# Designing a minibinder for a YokE-like PH domain

The target is the YokE-like PH domain-containing protein from Peptostreptococcus sp. MV1.

Target sequence: MYDQKTLRNLLSSMGVIATPFGVLMNILDVLDSNEIIEFAHRCKIDKKKWLLACTDRRVLLLNEKLFNAKVKSIEFSKISSVETEGLRKIFKGGIKIQYSGGSFECEMSGVYAAKMRDCILGHLRTNDSTINVVVDTTQNTQNTQIGNDPYGEIKKLKELLDLGLVTMEEFDSKKKQLLDL

Starting binder sequence: SKMAEAVMGSLDYFLDEIRKEEPEPLALPAERLLVMHISFYEFNKPDSEPDPTEEQQEEEEKMILERIRQ

Co-folded model of the target and the binder:
Amino acid sequence: MYDQKTLRNLLSSMGVIATPFGVLMNILDVLDSNEIIEFAHRCKIDKKKWLLACTDRRVLLLNEKLFNAKVKSIEFSKISSVETEGLRKIFKGGIKIQYSGGSFECEMSGVYAAKMRDCILGHLRTNDSTINVVVDTTQNTQNTQIGNDPYGEIKKLKELLDLGLVTMEEFDSKKKQLLDL
Amino acid sequence: SKMAEAVMGSLDYFLDEIRKEEPEPLALPAERLLVMHISFYEFNKPDSEPDPTEEQQEEEEKMILERIRQ
Repeated sequence: MYDQKTLRNLLSSMGVIATPFGVLMNILDVLDSNEIIEFAHRCKIDKKKWLLACTDRRVLLLNEKLFNAKVKSIEFSKISSVETEGLRKIFKGGIKIQYSGGSFECEMSGVYAAKMRDCILGHLRTNDSTINVVVDTTQNTQNTQIGNDPYGEIKKLKELLDLGLVTMEEFDSKKKQLLDL
Repeated sequence: SKMAEAVMGSLDYFLDEIRKEEPEPLALPAERLLVMHISFYEFNKPDSEPDPTEEQQEEEEKMILERIRQ
């Protein structure tokens, strides 16, 4: 389970700084004791401020109000589609999530919308045993993509470093390999 | 322009806040700081502020990167 300081540092590593204390407490109240946040970012829905999070179990949407905070919890099995707009744009883009209870469309930077989409889609794929096998053996796909775009592979690796999923040593080693240094 | 001045003014505040939360902000790539700042600004700007044009976006990105790299 996260404490307040650990959660603040985690959100900061994901690009979410200056989170108010009350918002941190609301997040801690919603999370299960062993639930892991894999990516989270601020967004707007109809000009209202929200936090969208992808955990190891579900998608969470939390209102950033200190009082009367609203929480929406959507299990991955209920998500039917995830669409993005403005892919790779630094300014406003969007992510639209459709699920059995409805849909919502979040405004956020297209860079972060793409990361959120990838995190959510990864959990949809891991519920399929065929997709899990493909993910474990993606070297053939990665070799094809590496041959076409080594800078793209470095960007993916840099995102993993930024998310804390790889160490700086692992990043530097793989970067040298991709650049034939 | 007036919008560019607002974006640049908020950059100083953003950098001050990230220094409080990130012990080594110079370890972050300038491009990551750019995305973080623009996302922070867009989230906190008033609803009445219009969206920037693509030309304004390019100009603002260049200005922010130049400031970060100093």

All structures and binding outcomes here are predicted by computation, and none has been measured.

## The Phe91 patch and the flank around Ile17

Round 1 makes the substitution E60F in binder helix 4, which is expected to enhance affinity. Both side chains lie against target Phe91, but a phenyl ring probably suits this nonpolar neighbor better than a carboxylate does. Binder Arg32 also gains contact with target Leu163. This design becomes the template, the running best on which further substitutions are made.

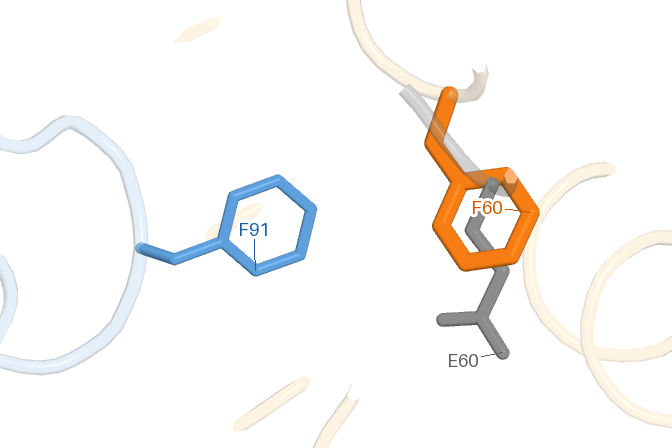
E60F beside target Phe91, with the old side chain gray, the new one orange and the target blue. Throughout, dashed lines are the polar contacts of just the one model drawn; the description keeps to bonds found in a majority of the models.

Round 2 pairs E21T in helix 1 with M36L in helix 3, and predicted affinity falls sharply. Binder Glu21 forms a salt bridge with target Arg8, touches Ile17 and hydrogen-bonds to the Ala18 backbone, whereas the shorter threonine only grazes Asn9 and Ser12. Binder Leu36 keeps methionine's contact with target Gly15 and adds Tyr112. Losing Glu21 seems the likelier cause, though neither substitution is tested alone. Both are dropped.

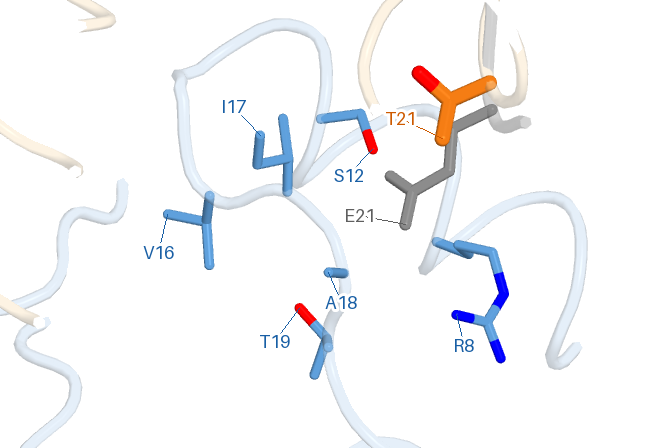
E21T with target Arg8, Ser12, Ile17 and Ala18.

In round 3, P29R in a loop and E42N in helix 3 are expected to reduce affinity greatly. In the template, Pro29 skims target Asp162, while Glu42 touches target Phe91 and Lys92 and hydrogen-bonds to the latter's backbone. The variant cannot be placed reliably on the target, so its contacts are unknown, and the template stands.

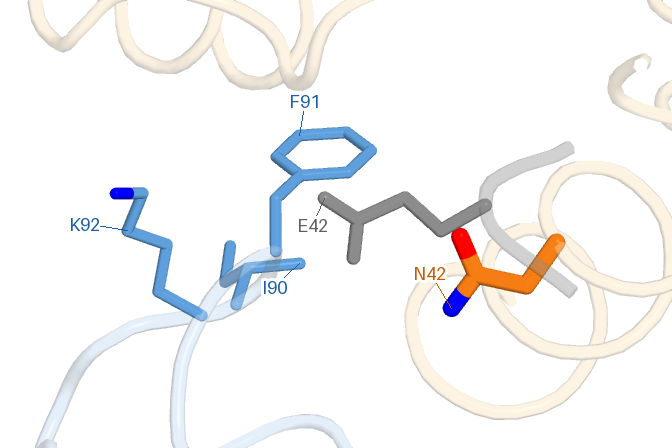
E42N near target Ile90, Phe91 and Lys92.

Round 4 tries P29I and E42D, with another large expected loss of affinity and no dependable binding geometry. Aspartate retains glutamate's charge with less reach, so a negative charge at binder position 42 is not enough in this pair. Removing the loop-stiffening proline could also explain both rounds. Neither substitution is kept.

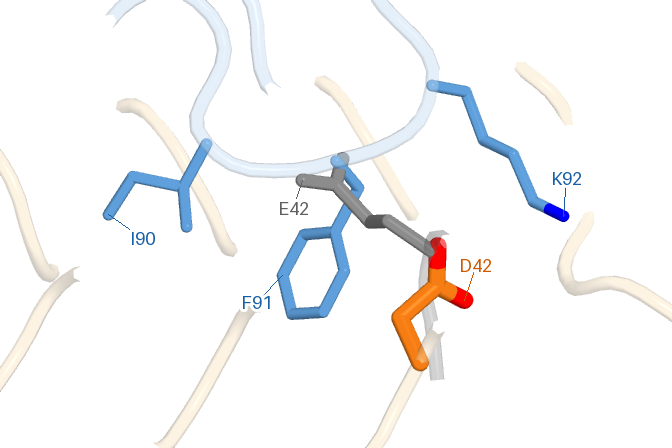
E42D near target Ile90, Phe91 and Lys92.

Round 5 combines M36E with the loop substitution K45L and is expected to reduce affinity severely. Binder Met36 rests against target Gly15, while binder Lys45 only brushes target Lys44. Burying a charge in place of methionine may be costly, but the variant's placement is too uncertain to confirm this. The template is unchanged.

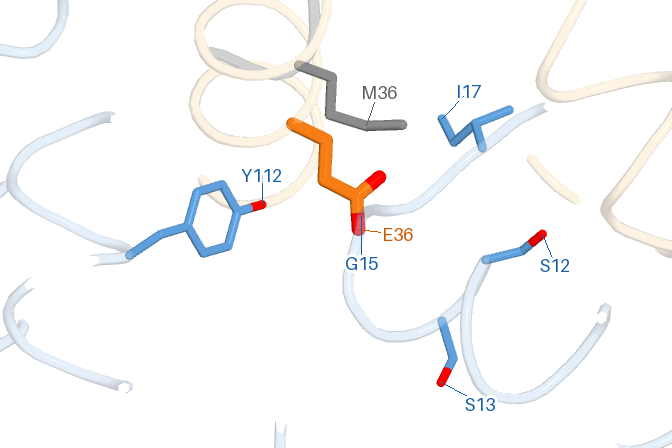
M36E among target Ser13, Gly15, Ile17 and Tyr112.

Round 6 introduces P25L in helix 2 together with E42M, and predicted affinity rises. Binder Leu25 reaches target Ser12, where proline has no lasting contact. Binder Met42 gives up target Lys92 but keeps the contact with Phe91 and the backbone hydrogen bond to Lys44. Added nonpolar contact at either site may outweigh the salt bridge that binder Glu21 loses with target Arg8. Both substitutions enter the template.

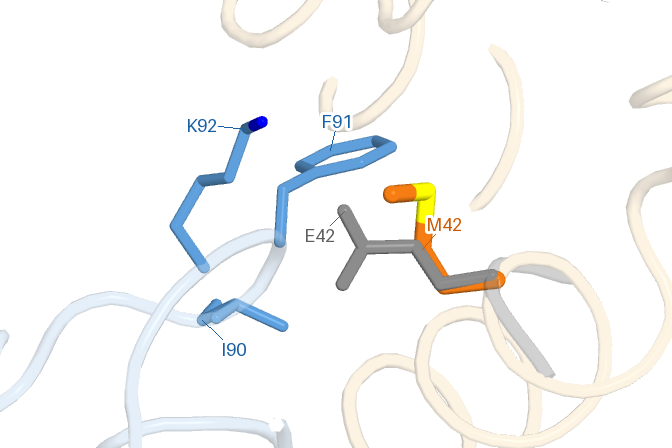
E42M near target Ile90, Phe91 and Lys92.

## Helix 3 and its neighbors

F43Q and K45I, in round 7, are expected to reduce affinity greatly. Binder Phe43, at the end of helix 3, spans target Arg42, Cys43, Lys49 and Glu64. Glutamine retains only the first two, and exchanges a backbone hydrogen bond to target Lys44 for a bond to the Glu107 backbone. Binder position 45 keeps its own backbone bond, so the missing ring is the more plausible cause. The pair is discarded.

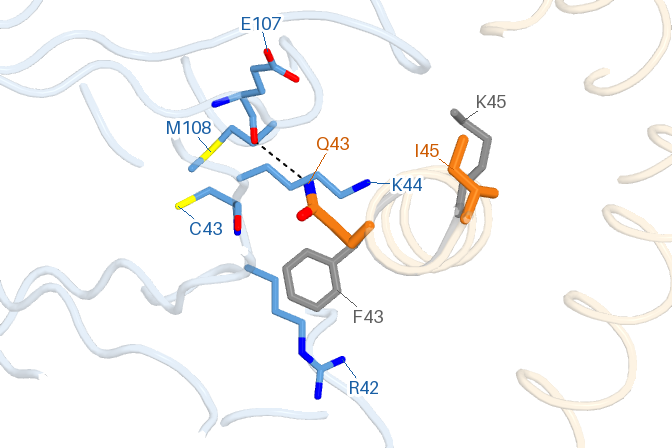
F43Q and K45I near target Arg42, Cys43, Lys44 and Glu107, with the old binder overlaid on the new pose.

Round 8 tests L34M in helix 3 and leaves expected affinity about the same. Leucine and methionine each make only glancing contact with target Ile90, which may explain the indifference. The template retains Leu34.

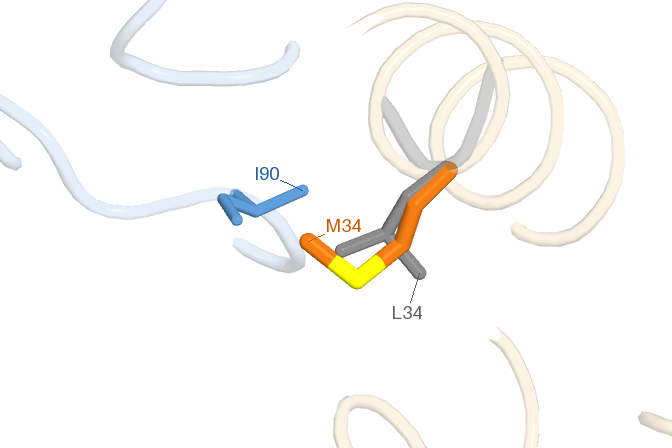
L34M beside target Ile90.

Round 9 brings F40I in helix 3 and D47G in the following loop, a pair expected to reduce affinity. Binder Ile40 still meets target Ile17, but glycine loses aspartate's contact with target Lys47, and binder Met42 loses its backbone bond to target Lys44. A smaller nonpolar side chain or a looser loop could be responsible. Neither is adopted.

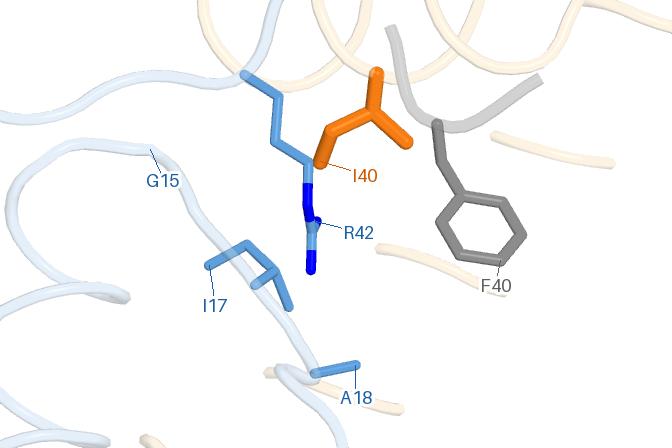
F40I with target Gly15, Ile17, Ala18 and Arg42.

Round 10 restores two starting residues through L25P and F60E, and predicted affinity drops steeply. Proline gives up leucine's contact with target Ser12, and glutamate again replaces the ring beside target Phe91. This agrees with round 1, although the share due to position 25 cannot be separated. Leu25 and Phe60 stay in the template.

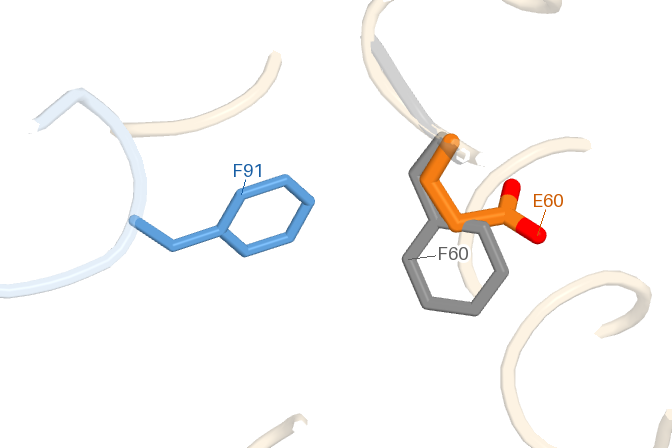
F60E beside target Phe91, with the old binder overlaid on the new pose.

In round 11, S39E in helix 3 and E54Y in helix 4 are expected to reduce affinity greatly. Binder Ser39 touches target Tyr112, and glutamate extends to His41, Met108 and Ser109 as well. Binder Tyr54 turns a faint contact with target Lys89 into a hydrogen bond. However, binder Phe40 and Glu61 lose target Ile17 and Phe91, respectively. The larger side chains may shift the binder off these nonpolar contacts, and both are set aside.

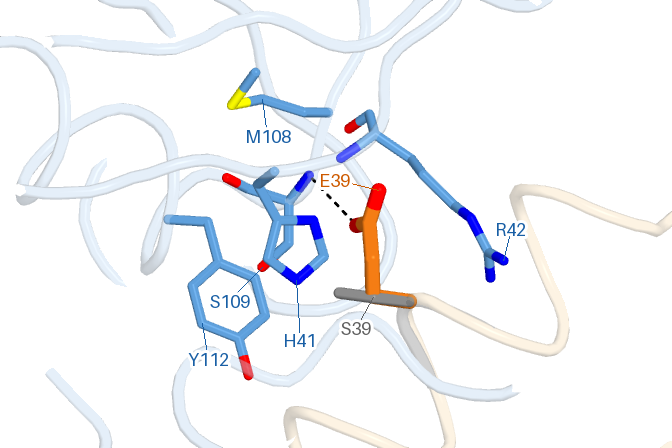
S39E among target His41, Met108, Ser109 and Tyr112, with the old binder overlaid on the new pose.

Round 12 makes I38V and F43Y in helix 3, with little change in expected affinity. Valine, like isoleucine, touches target Ile90 and Phe91. Tyrosine preserves most of phenylalanine's contacts and hydrogen-bonds to target Glu64. Keeping each side chain's character appears sufficient, and the template remains as it is.

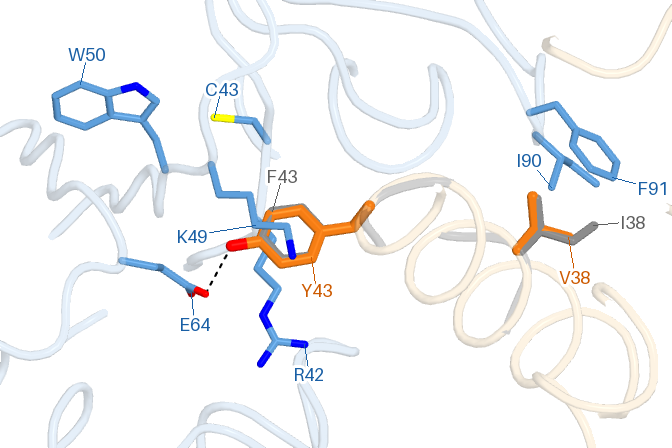
I38V and F43Y with target Arg42, Cys43, Lys49, Glu64, Ile90 and Phe91.

## The loops and the surroundings of Phe91

Round 13 joins E22H, in the loop after helix 1, with E61I in helix 4, and is expected to enhance affinity. Histidine keeps glutamate's contacts with target Asn9 and Ser12 and adds a hydrogen bond to Ser12. Isoleucine replaces another carboxylate against target Phe91. Meanwhile, binder Met36 takes over from Phe40 in touching target Ile17. Either substitution could supply the gain, and both join the template.

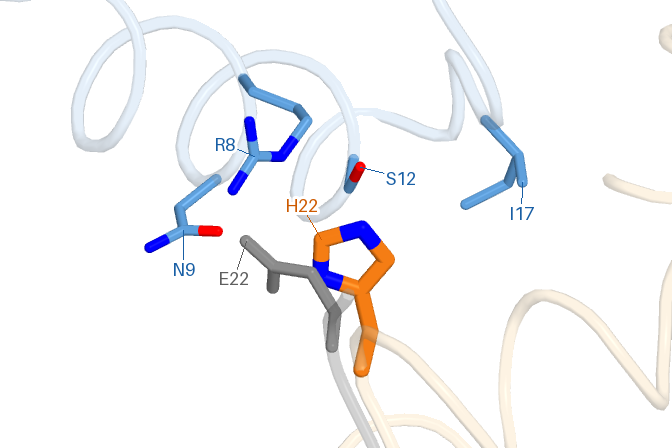
E22H with target Arg8, Asn9, Ser12 and Ile17.

With D47K in round 14, predicted affinity holds roughly steady. Both aspartate and lysine touch target Lys47, suggesting that charge matters little at this loop position. Binder Lys45 loses its backbone bond to target Lys44 at no evident cost. The template keeps Asp47.

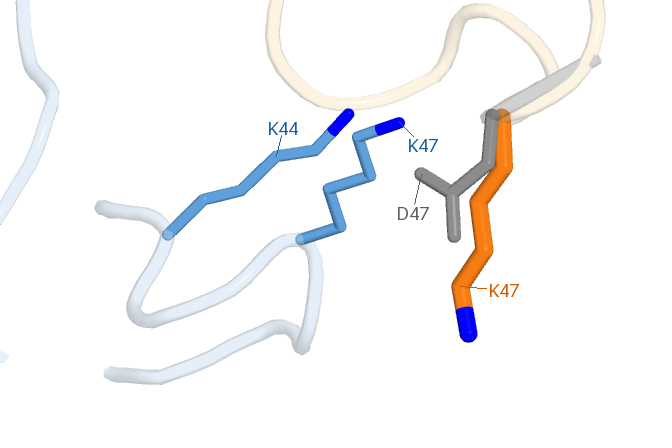
Binder substitution D47K near target Lys44 and Lys47.

Round 15 combines M42W and D47Y, which are expected to reduce affinity sharply. Tryptophan retains the backbone bond to target Lys44 but leans on Lys92 instead of Phe91. Tyrosine maintains the contact with target Lys47 and adds a hydrogen bond. The bulky indole probably fits poorly where flexible methionine can settle, though the pairing leaves this unproven. Neither is carried forward.

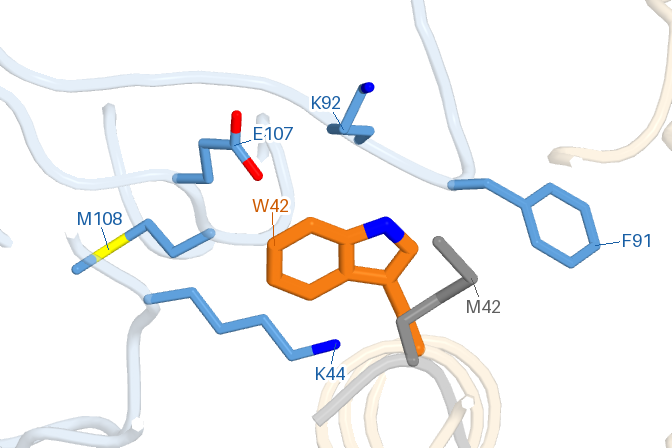
M42W among target Lys44, Phe91, Lys92 and Met108.

## What the target wants from a binder

The best design is the template from round 13. It carries E22H, P25L, E42M, E60F and E61I, and its predicted affinity is far above that of the starting binder.

Final sequence: SKMAEAVMGSLDYFLDEIRKEHPELLALPAERLLVMHISFYMFNKPDSEPDPTEEQQEEFIKMILERIRQ

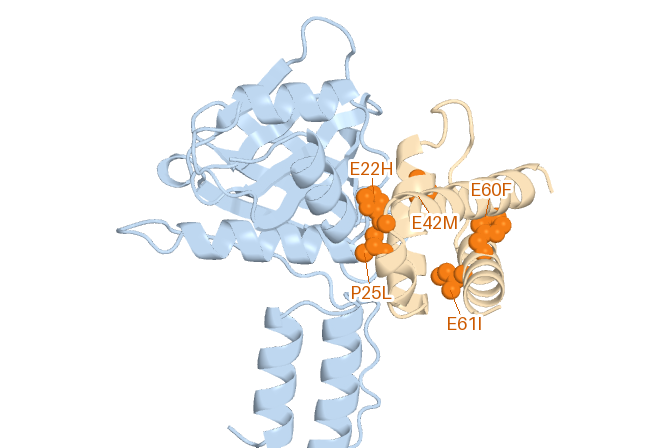
The final complex, with the target pale blue, the binder pale orange and side chains that differ from the start as orange spheres.

The predictions favor a nonpolar cluster around target Phe91, including binder Ile38, Met42, Phe60 and Ile61, with the benefit of Phe60 shown on its own. They also favor an aromatic ring, phenylalanine or tyrosine, at binder position 43, against the target strand bearing Arg42 and Cys43. Backbone hydrogen bonds from binder positions 42, 43 and 45 to target Lys44 accompany these contacts.

On the other flank, the favored design covers target Ile17 with nonpolar binder Phe14, Ile18 and Met36. It meets target Ser12 with a hydrogen-bonding His22 and a nonpolar Leu25, and keeps a small Ser39 beside target Tyr112. Binder position 34 tolerates methionine, and position 47 accepts either charge.

The predictions disfavor glutamate at binder position 60. More tentatively, since each comes from paired substitutions, they disfavor glutamate at 36 or 39, threonine at 21, glutamine at 43, short polar residues or tryptophan at 42, replacement of Pro29, and Ile40 combined with Gly47.